# Nanobody substitutions against ribosomal protein uS10

The target was the bacterial small ribosomal subunit protein uS10.

Target sequence: MSPKKDVEKNKIRLKIKSYDHRLIDTSTKQIIDTAQRNGAEVVGPIPLPTEIRRYTVNRSTFVHKDSRDQFEMRVHKRLVEILNPDQKIVESLSNLNLPSGVEVEIKLI

Starting nanobody, numbered sequentially along the chain: QVQLVESGGGLVQAGGSLRLSCAASGSTSNIMFMGWYRQAPGKQRELVAAIDTRGKANYGDFVKGRFTISRGNAKNTVYLQMNSLSVEDTAVYYCAALVRITPNRFHLYWGQGTQVTVSS

Modelled complex:
Amino acid sequence: MSPKKDVEKNKIRLKIKSYDHRLIDTSTKQIIDTAQRNGAEVVGPIPLPTEIRRYTVNRSTFVHKDSRDQFEMRVHKRLVEILNPDQKIVESLSNLNLPSGVEVEIKLI
Amino acid sequence: QVQLVESGGGLVQAGGSLRLSCAASGSTSNIMFMGWYRQAPGKQRELVAAIDTRGKANYGDFVKGRFTISRGNAKNTVYLQMNSLSVEDTAVYYCAALVRITPNRFHLYWGQGTQVTVSS
């Protein structure tokens, strides 16, 4: 018995990343709104685990206050899937003006 | 800038096969996926097939297993093998590429199109 997981629908998956949580939420909304205005069915947004990077500044040349030895960079992530995107949807997304500081990765699923 | 050049179109008898190819040139390192759309007279352009950099392919519903998209050894070339063609497959076939211009901007590029005509 073959799986009948009927993802019969062609999908594109967008992974949206940003260091700025306000930019990611605004940009994710723009993407969703654009797809819905053009008649697409959208799944998400799904928040993905935040990537935390810690950097330590040490040994090079300075005397520091203890609370300044390290800093964090947080990469916020959102997942959006667009179902059965037609040419108009893909073109509308390609014309979006998302702010700098937002990165979008697109894959077929 | 990306330029797309299609080839392989032509006249074929119903039931026959054709293989289309599309070569991308220019700033090709940021192509997210490539594929084929088609447009018959009086109809809207519709997805035939697309393939991403991982090799995952999506097909339009009308394909029903008759067409196969694949990537060439050079990452900038895609092929569409079209089998069991019928008169309804007559259309201009356009190569398309979705390209990341900057981390936050994409652009959809189109080829000039190649005519496929299926005669009964």
């Amino acid at each position: 018995m073959s799986p009948k997981k009927d993802v019969e629908k062609n999908k594109i998956r967008l992974k949206i990343k940003s260091y700025d949580h306000r930019l990611i939420d605004t940009s994710t909304k723009q993407i969703i709104d654009t797809a819905q205005r053009n008649g697409a069915e959208v799944v998400g947004p799904i928040p993905l685990p935040t990537e935390i990077r810690r950097y330590t500044v040490n040994r090079s040349t300075f005397v520091h206050k203890d609370s300044r030895d390290q800093f964090e960079m947080r990469v916020h992530k959102r997942l959006v899937e667009i179902l059965n995107p037609d040419q108009k949807i893909v073109e509308s997304l390609s014309n979006l003006n998302l702010p700098s500081g937002v990165e979008v990765e697109i894959k077929l699923i | 800038q990306v330029q797309l050049v299609e080839s392989g179109g032509g006249l074929v008898q119903a039931g026959g096969s054709l293989r289309l190819s599309c070569a991308a040139s220019g700033s090709t390192s940021n192509i997210m996926f490539m594929g084929w759309y088609r447009q018959a007279p009086g109809k809207q352009r519709e997805l035939v097939a697309a393939i991403d950099t991982r090799g995952k392919a999506n097909y339009g519903d009308f394909v029903k297993g008759r067409f196969t998209i694949s990537r060439g050894n050079a990452k900038n070339t895609v092929y569409l093998q079209m089998n069991s063609l019928s008169v309804e497959d007559t259309a201009v076939y356009y190569c398309a590429a979705l390209v990341r211009i900057t981390p936050n901007r994409f652009h959809l590029y189109w080829g000039q199109g190649t005519q496929v005509t299926v005669s009964s």

All structures and outcomes here were computed rather than measured, and real binding may differ.

## Step 1: M32V

Binder M32, in CDR1, rested against target I106. With valine there, the nanobody was likely a far better binder than the start, and it became the working design. V32 kept the I106 contact, while binder R100 lost its salt bridge to target E103. A short, branched side chain may have met the same hydrophobic surface with less flexibility to give up.

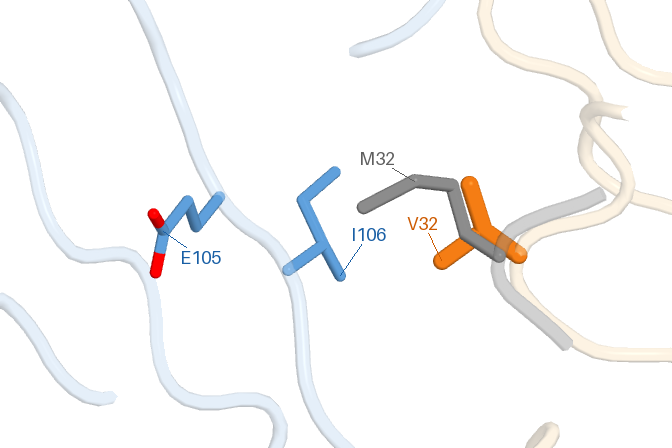
M32V near target E105 and I106, with the old side chain gray, the new one orange and the target residues blue. Only one of the repeated predictions is pictured each time, with dashes for its possible hydrogen bonds; a bond that most other predictions lack is treated as absent in the text.

## Step 2: L98I

Binder L98, in CDR3, also touched target I106. Isoleucine greatly weakened predicted binding relative to the working design, so leucine stayed. The variant could not be placed reliably on the target. Since these side chains are isomers, the cause was probably shape: isoleucine branches closer to the backbone.

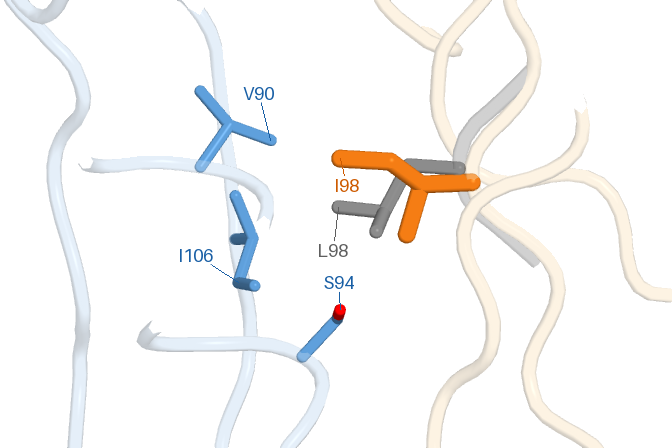
L98I overlaid on the earlier pose, with target V90, S94 and I106.

## Step 3: P103Y

Binder P103, in CDR3, lay against target E103 and shared a backbone-to-backbone hydrogen bond with target V104. Tyrosine was predicted to be strongly unfavorable and was dropped. No dependable complex emerged. Proline's ring may have held the loop in a shape suited to pairing with the target strand.

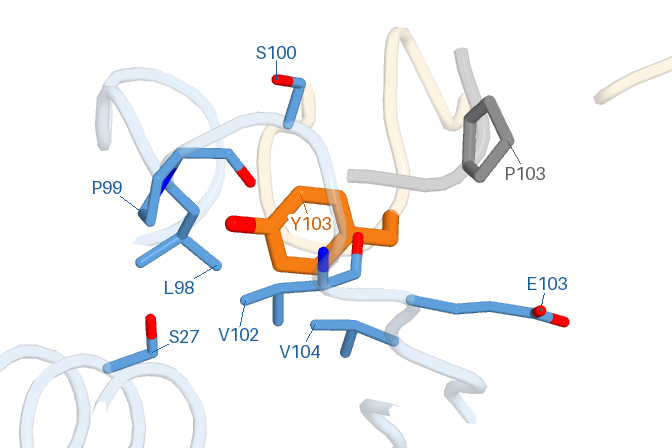
P103Y on the earlier pose, with target residues including V102, E103 and V104.

## Step 4: F106Y

Binder F106, in CDR3, contacted target S94 in a helix and V104 and I106 in a strand. The tyrosine variant was likely a much poorer binder and was set aside. Its position on the target was uncertain. The added hydroxyl may have been too bulky or too polar for this largely hydrophobic site.

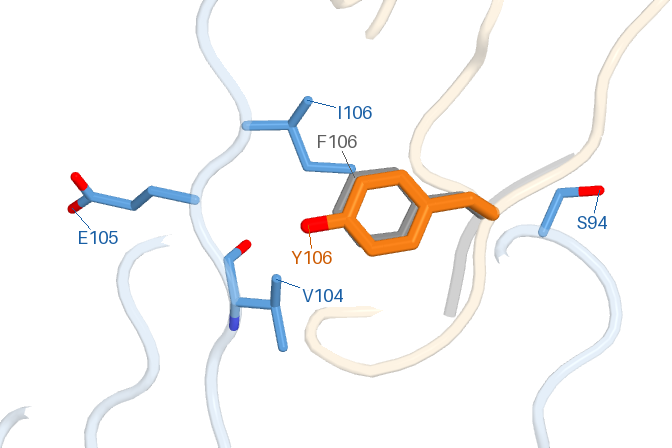
F106Y superimposed on the earlier pose, beside target S94, V104 and I106.

## Step 5: D52F

Binder D52, in CDR2, touched target L108 and hydrogen-bonded to its backbone. Predicted binding fell sharply with phenylalanine, so aspartate remained. No reliable arrangement was found. A phenyl ring cannot replace that hydrogen bond, and its bulk may also have crowded the strand.

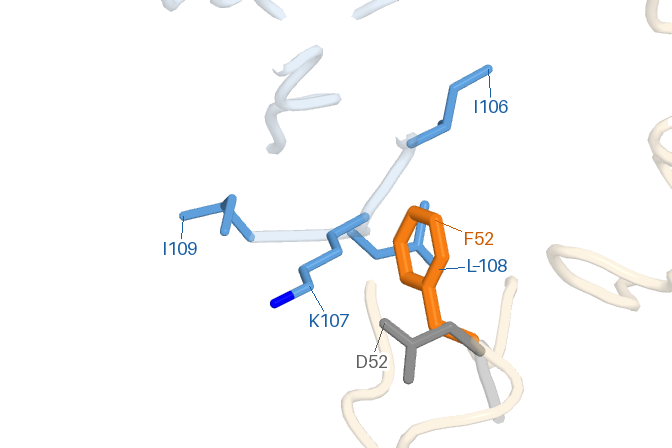
D52F on the earlier pose, alongside target I106 through I109.

## Step 6: I51R/D52P/R105Y

In the binder's CDR2, I51 grazed target L108 and D52 bonded to that residue's backbone. In CDR3, R105 hydrogen-bonded to target N97. The combination was computed to be highly unfavorable and was discarded. It gave no trustworthy pose. Losing D52 may have mattered, as in step 5, but the three effects could not be separated.

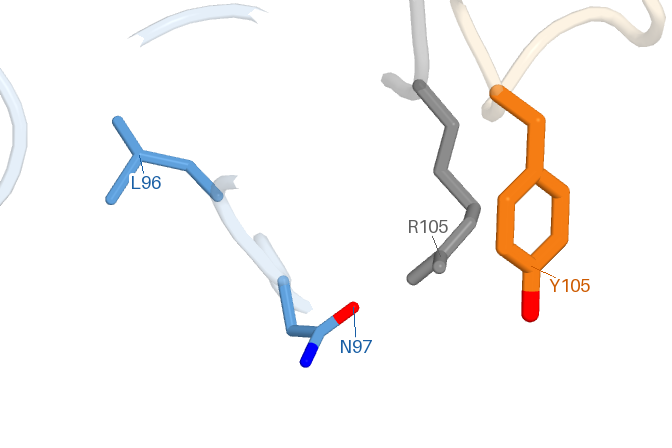
R105Y overlaid on the earlier pose, near target L96 and N97.

## Step 7: F33V/P103M/L108S

Binder F33, in CDR1, contacted target I12 and L108. In CDR3, binder P103 met target E103 and V104, and the binder's own L108 leaned on target V90 and E91. This variant was likely a far poorer binder and was not kept. Its placement was unresolved. Shrinking two hydrophobic side chains and freeing the loop from proline could each have contributed.

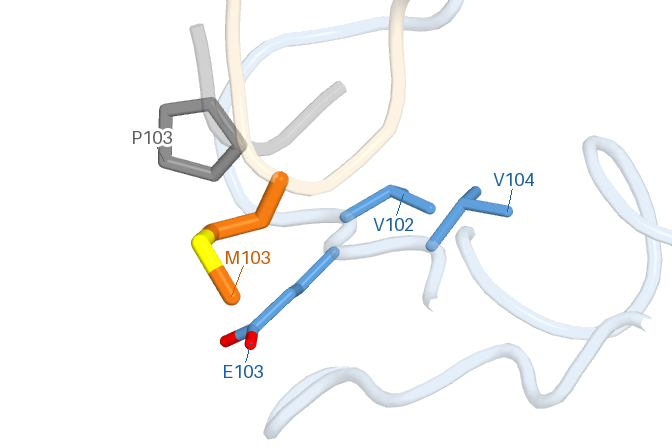
P103M on the earlier pose, beside target V102, E103 and V104.

## Step 8: R100Y

Binder R100, in CDR3, hydrogen-bonded to the backbone of target V104. Tyrosine left expected binding much weaker, and arginine was retained. The complex could not be modelled with confidence. The salt bridge had already gone in step 1, so arginine's value perhaps lay in reaching the backbone with a flexible hydrogen-bond donor.

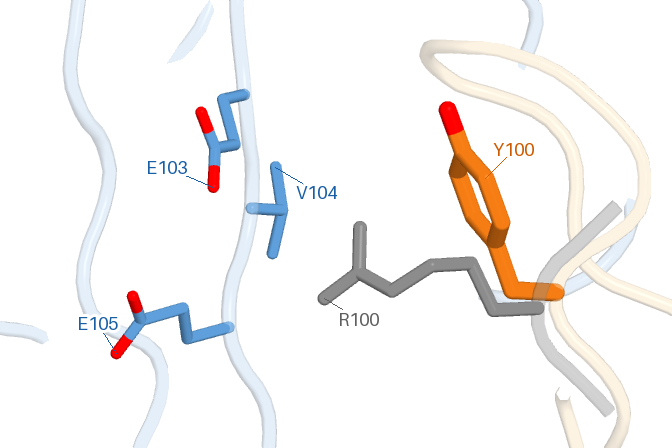
R100Y superimposed on the earlier pose, with target E103, V104 and E105.

## Step 9: K56I/R105Q/H107A

Binder K56, in CDR2, lay along target L108 and I109. In CDR3, binder R105 bonded to target N97, and binder H107 brushed target S94. Together the substitutions were predicted to be very unfavorable, and the working design stood. Without a reliable pose, there were no new contacts to explain the loss or assign it to one position.

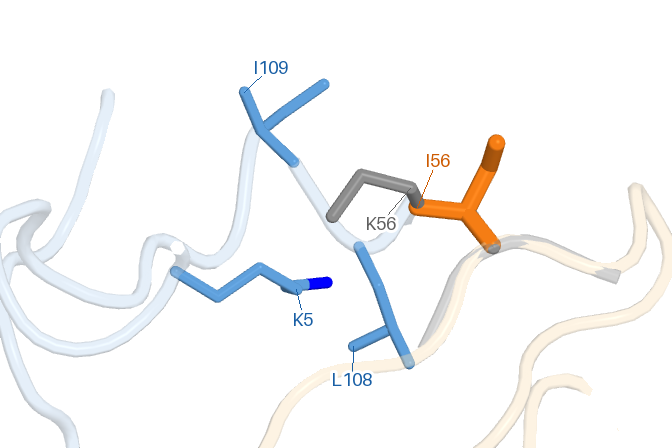
K56I on the earlier pose, near target K5, L108 and I109.

## Step 10: K56S

Binder K56, still against target L108 and I109, was now changed alone. The serine variant was likely a better binder and became the working design. S56 hydrogen-bonded to the backbone of target L108, while binder F106 lost its contact with target S94. A small polar group may have fitted beside the strand more easily than a long, charged one.

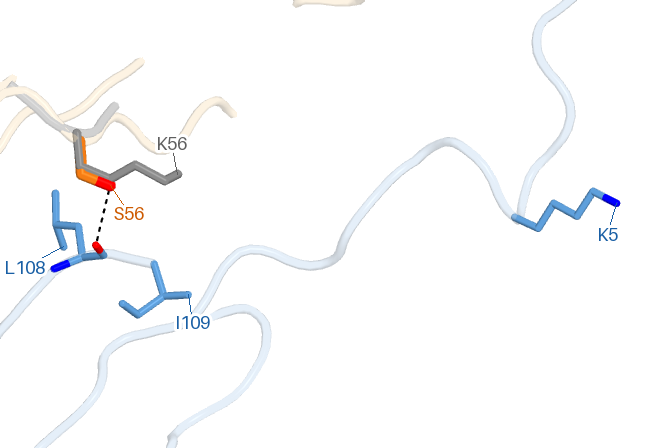
K56S with target K5, L108 and I109.

## Step 11: S56I/N58I/R105Q

In the binder's CDR2, S56 bonded to the backbone of target L108, while N58 touched target N10 and bonded to the backbone of target K11. Binder R105 bonded to target N97. Predicted binding weakened greatly, and the set was rejected. I56 touched target L108, I58 touched target N10 and L108, and Q105 had no consistent partner. Hydrophobic contact apparently did not repay the lost hydrogen bonds, although no single substitution could be blamed.

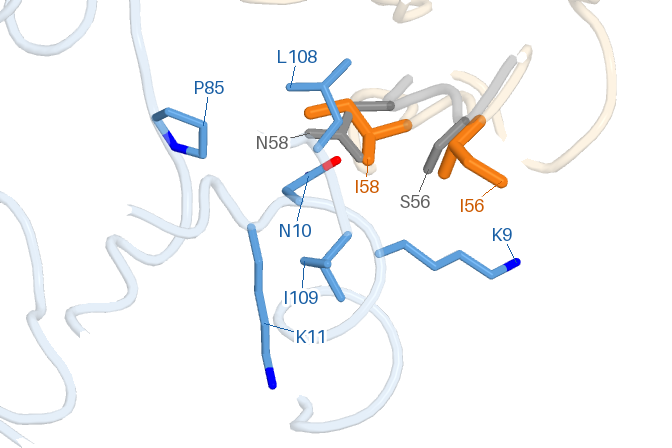
S56I/N58I with target residues including N10, K11, L108 and I109.

## Step 12: L108K

Binder L108, in CDR3, sat against V90 and E91 of the target helix. Lysine was computed to be strongly unfavorable, so leucine stayed. No convincing pose was obtained. Although target E91 offered an opposite charge, covering nonpolar surface around V90 was probably more valuable.

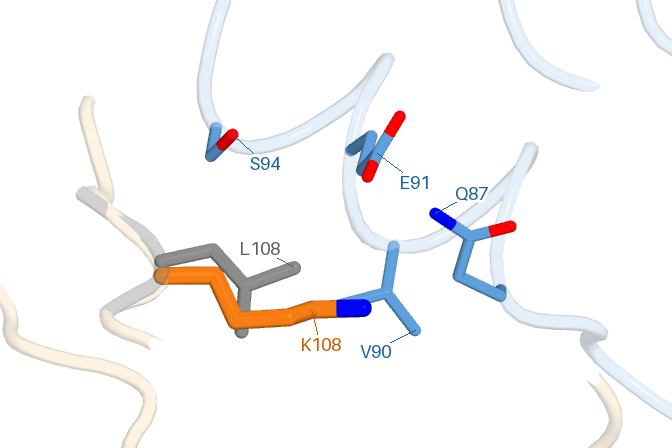
Binder L108K on the earlier pose, with target Q87, V90, E91 and S94.

## Step 13: A50F

Binder A50, in CDR2, made only glancing contact with target L108. Phenylalanine likely made a poorer binder and was not adopted. F50 reached target V90, binder L47 met target D86, and the backbone of binder R45 bonded to target Q87. However, binder S56 traded its hydrogen bond for packing against target L108, and binder W110 lost target Q87. The ring may have shifted the interface into a less suitable fit despite the new contacts.

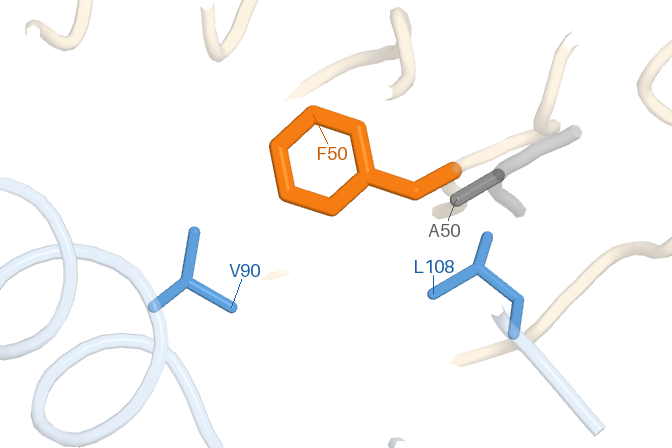
A50F beside target V90 and L108.

## Step 14: F106L

In the working design, binder F106 rested on target V104 and I106. Leucine sharply reduced predicted binding and was discarded. The variant had no well-defined placement. Hydrophobic character alone seemed insufficient, perhaps because leucine lacks the ring's reach and flat face.

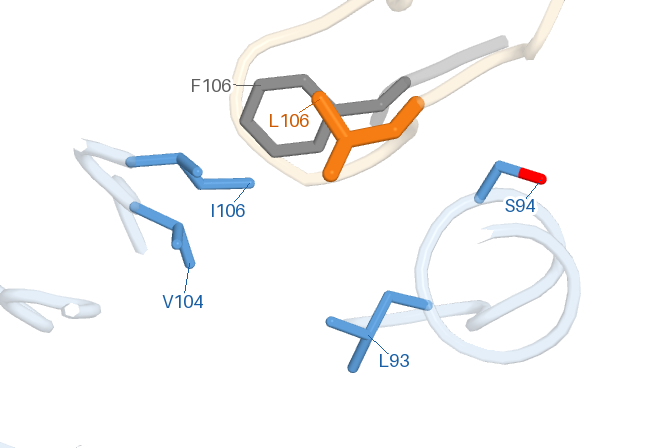
F106L overlaid on the earlier pose, with target L93, S94, V104 and I106.

## Step 15: F106S

Serine next replaced the same binder ring over target V104 and I106. The prediction was highly unfavorable, and F106 remained. Again the pose was unreliable. Serine probably left the hydrophobic patch uncovered. Together with tyrosine and leucine, it suggested a site closely matched to phenylalanine.

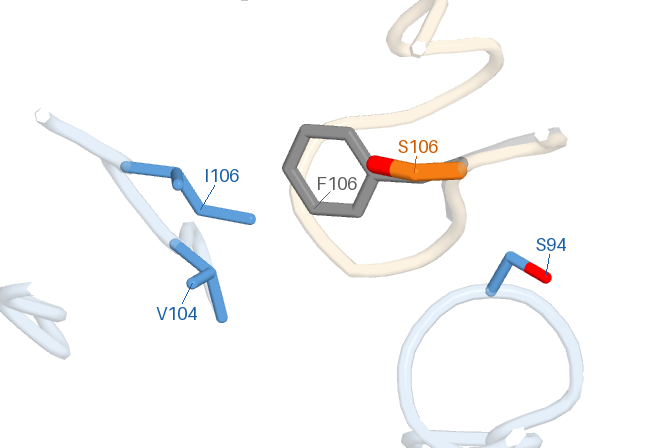
F106S on the earlier pose, near target S94, V104 and I106.

## Step 16: S56L/N58L/L108P

Binder S56 and N58 bonded to the target backbone at L108 and K11, respectively, while binder L108 touched target V90 and E91. The variant was likely a much poorer binder and was dropped. No credible complex resulted. The leucines removed hydrogen-bonding groups and proline may have distorted CDR3, but their shares of the loss were unknown.

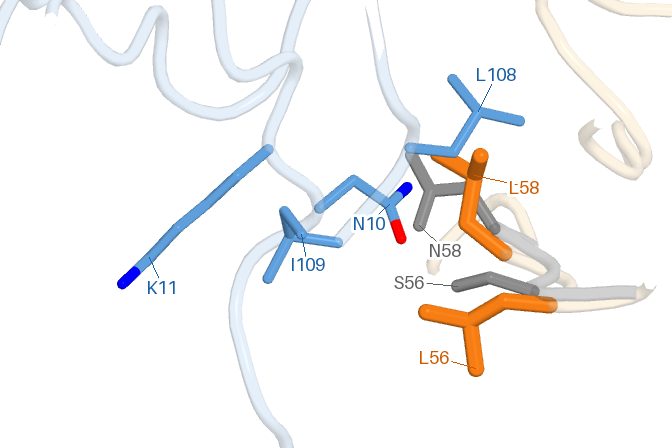
S56L/N58L superimposed on the earlier pose, with target N10, K11, L108 and I109.

## Step 17: S56Q/Y59N/R105H

Binder S56 bonded to the backbone of target L108, binder Y59 in CDR2 bonded through its own backbone to target N10, and binder R105 bonded to target N97. Expected binding weakened, leaving the working design in place. Q56 lay against target L108 and I109, N59 kept the backbone bond, and H105 only skimmed target S94 and L96. Binder W110 also lost target Q87. The missing hydrogen bonds at binder positions 56 and 105 were plausible causes, though neither was isolated.

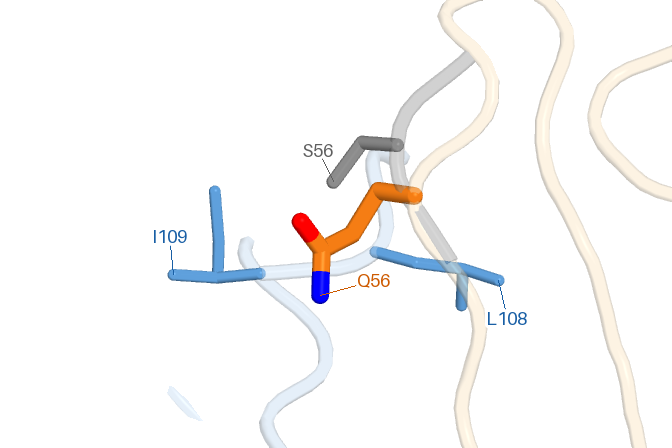
S56Q beside target L108 and I109.

## Step 18: R54D/A57T/H107A

Binder R54, in CDR2, bonded to the backbone of target L108 but lay against target K107, bringing two positive charges together. Binder A57, also in CDR2, had no stable contact, and binder H107 in CDR3 grazed target S94. The combination was predicted to be favorable and entered the working design.

D54 formed a salt bridge with target K107, while T57 and A107 lightly touched target I109 and S94, respectively. Binder F33 gained contact with target I106, and binder S56 exchanged its hydrogen bond for packing against target L108. Turning repulsion into attraction was a plausible explanation, but R54D was never tested alone.

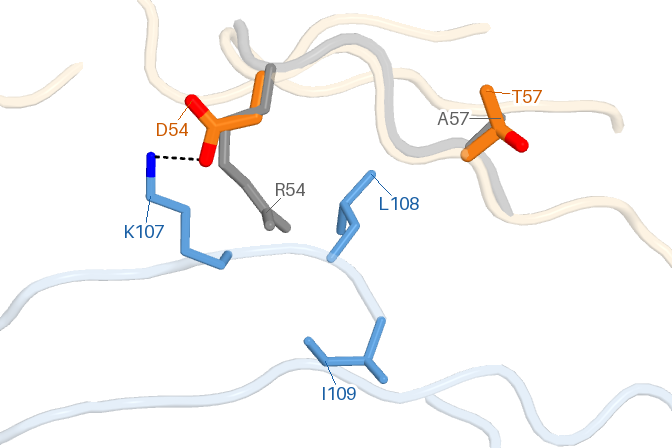
R54D/A57T with target K107, L108 and I109.

## The resulting design

The best design of the series carried M32V/R54D/K56S/A57T/H107A. It was predicted to bind far better than the start, and its interface was modelled with confidence.

Final sequence: QVQLVESGGGLVQAGGSLRLSCAASGSTSNIVFMGWYRQAPGKQRELVAAIDTDGSTNYGDFVKGRFTISRGNAKNTVYLQMNSLSVEDTAVYYCAALVRITPNRFALYWGQGTQVTVSS

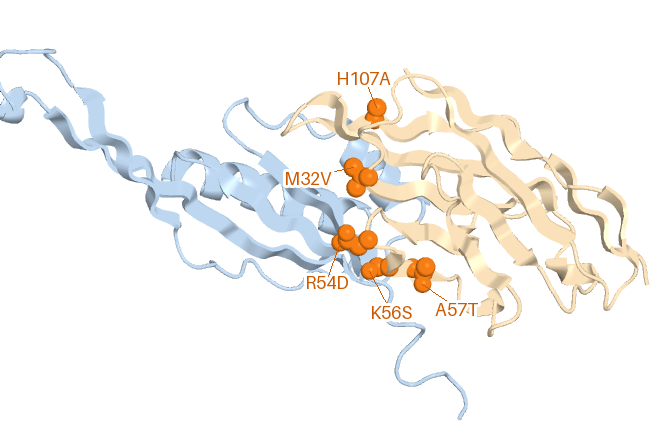
The whole final complex, with the target pale blue, the binder pale orange and the side chains that differ from the start as orange spheres.

## What the predictions favored against uS10

The predictions favored a binder that followed the target strand from E103 to I109, combining closely fitted hydrophobic side chains with hydrogen bonds to the backbone. Around target V104 and I106, they preferred valine at binder position 32, leucine at 98 and phenylalanine at 106. Binder L108 supplied nonpolar contact with the target helix. Binder F33 spanned helix and strand, and framework residues Y37, R45 and W110 met target Q87, although none of these four was varied alone.

Binder D52, N58, R100, P103 and N104 made the hydrogen bonds to the target backbone, and single substitutions supported keeping D52, R100 and P103. Serine was preferred to lysine at binder position 56, perhaps for its size, since its hydrogen bond did not persist. An acidic residue at binder position 54 appeared to suit target K107, on the evidence of one combined change.

The predictions argued against bulky rings at binder positions 50 and 52, lysine at 108, and combinations that made 56 and 58 hydrophobic. They also disfavored reshaping the hydrophobic contacts of CDR3, where even L98I and F106Y carried large predicted costs.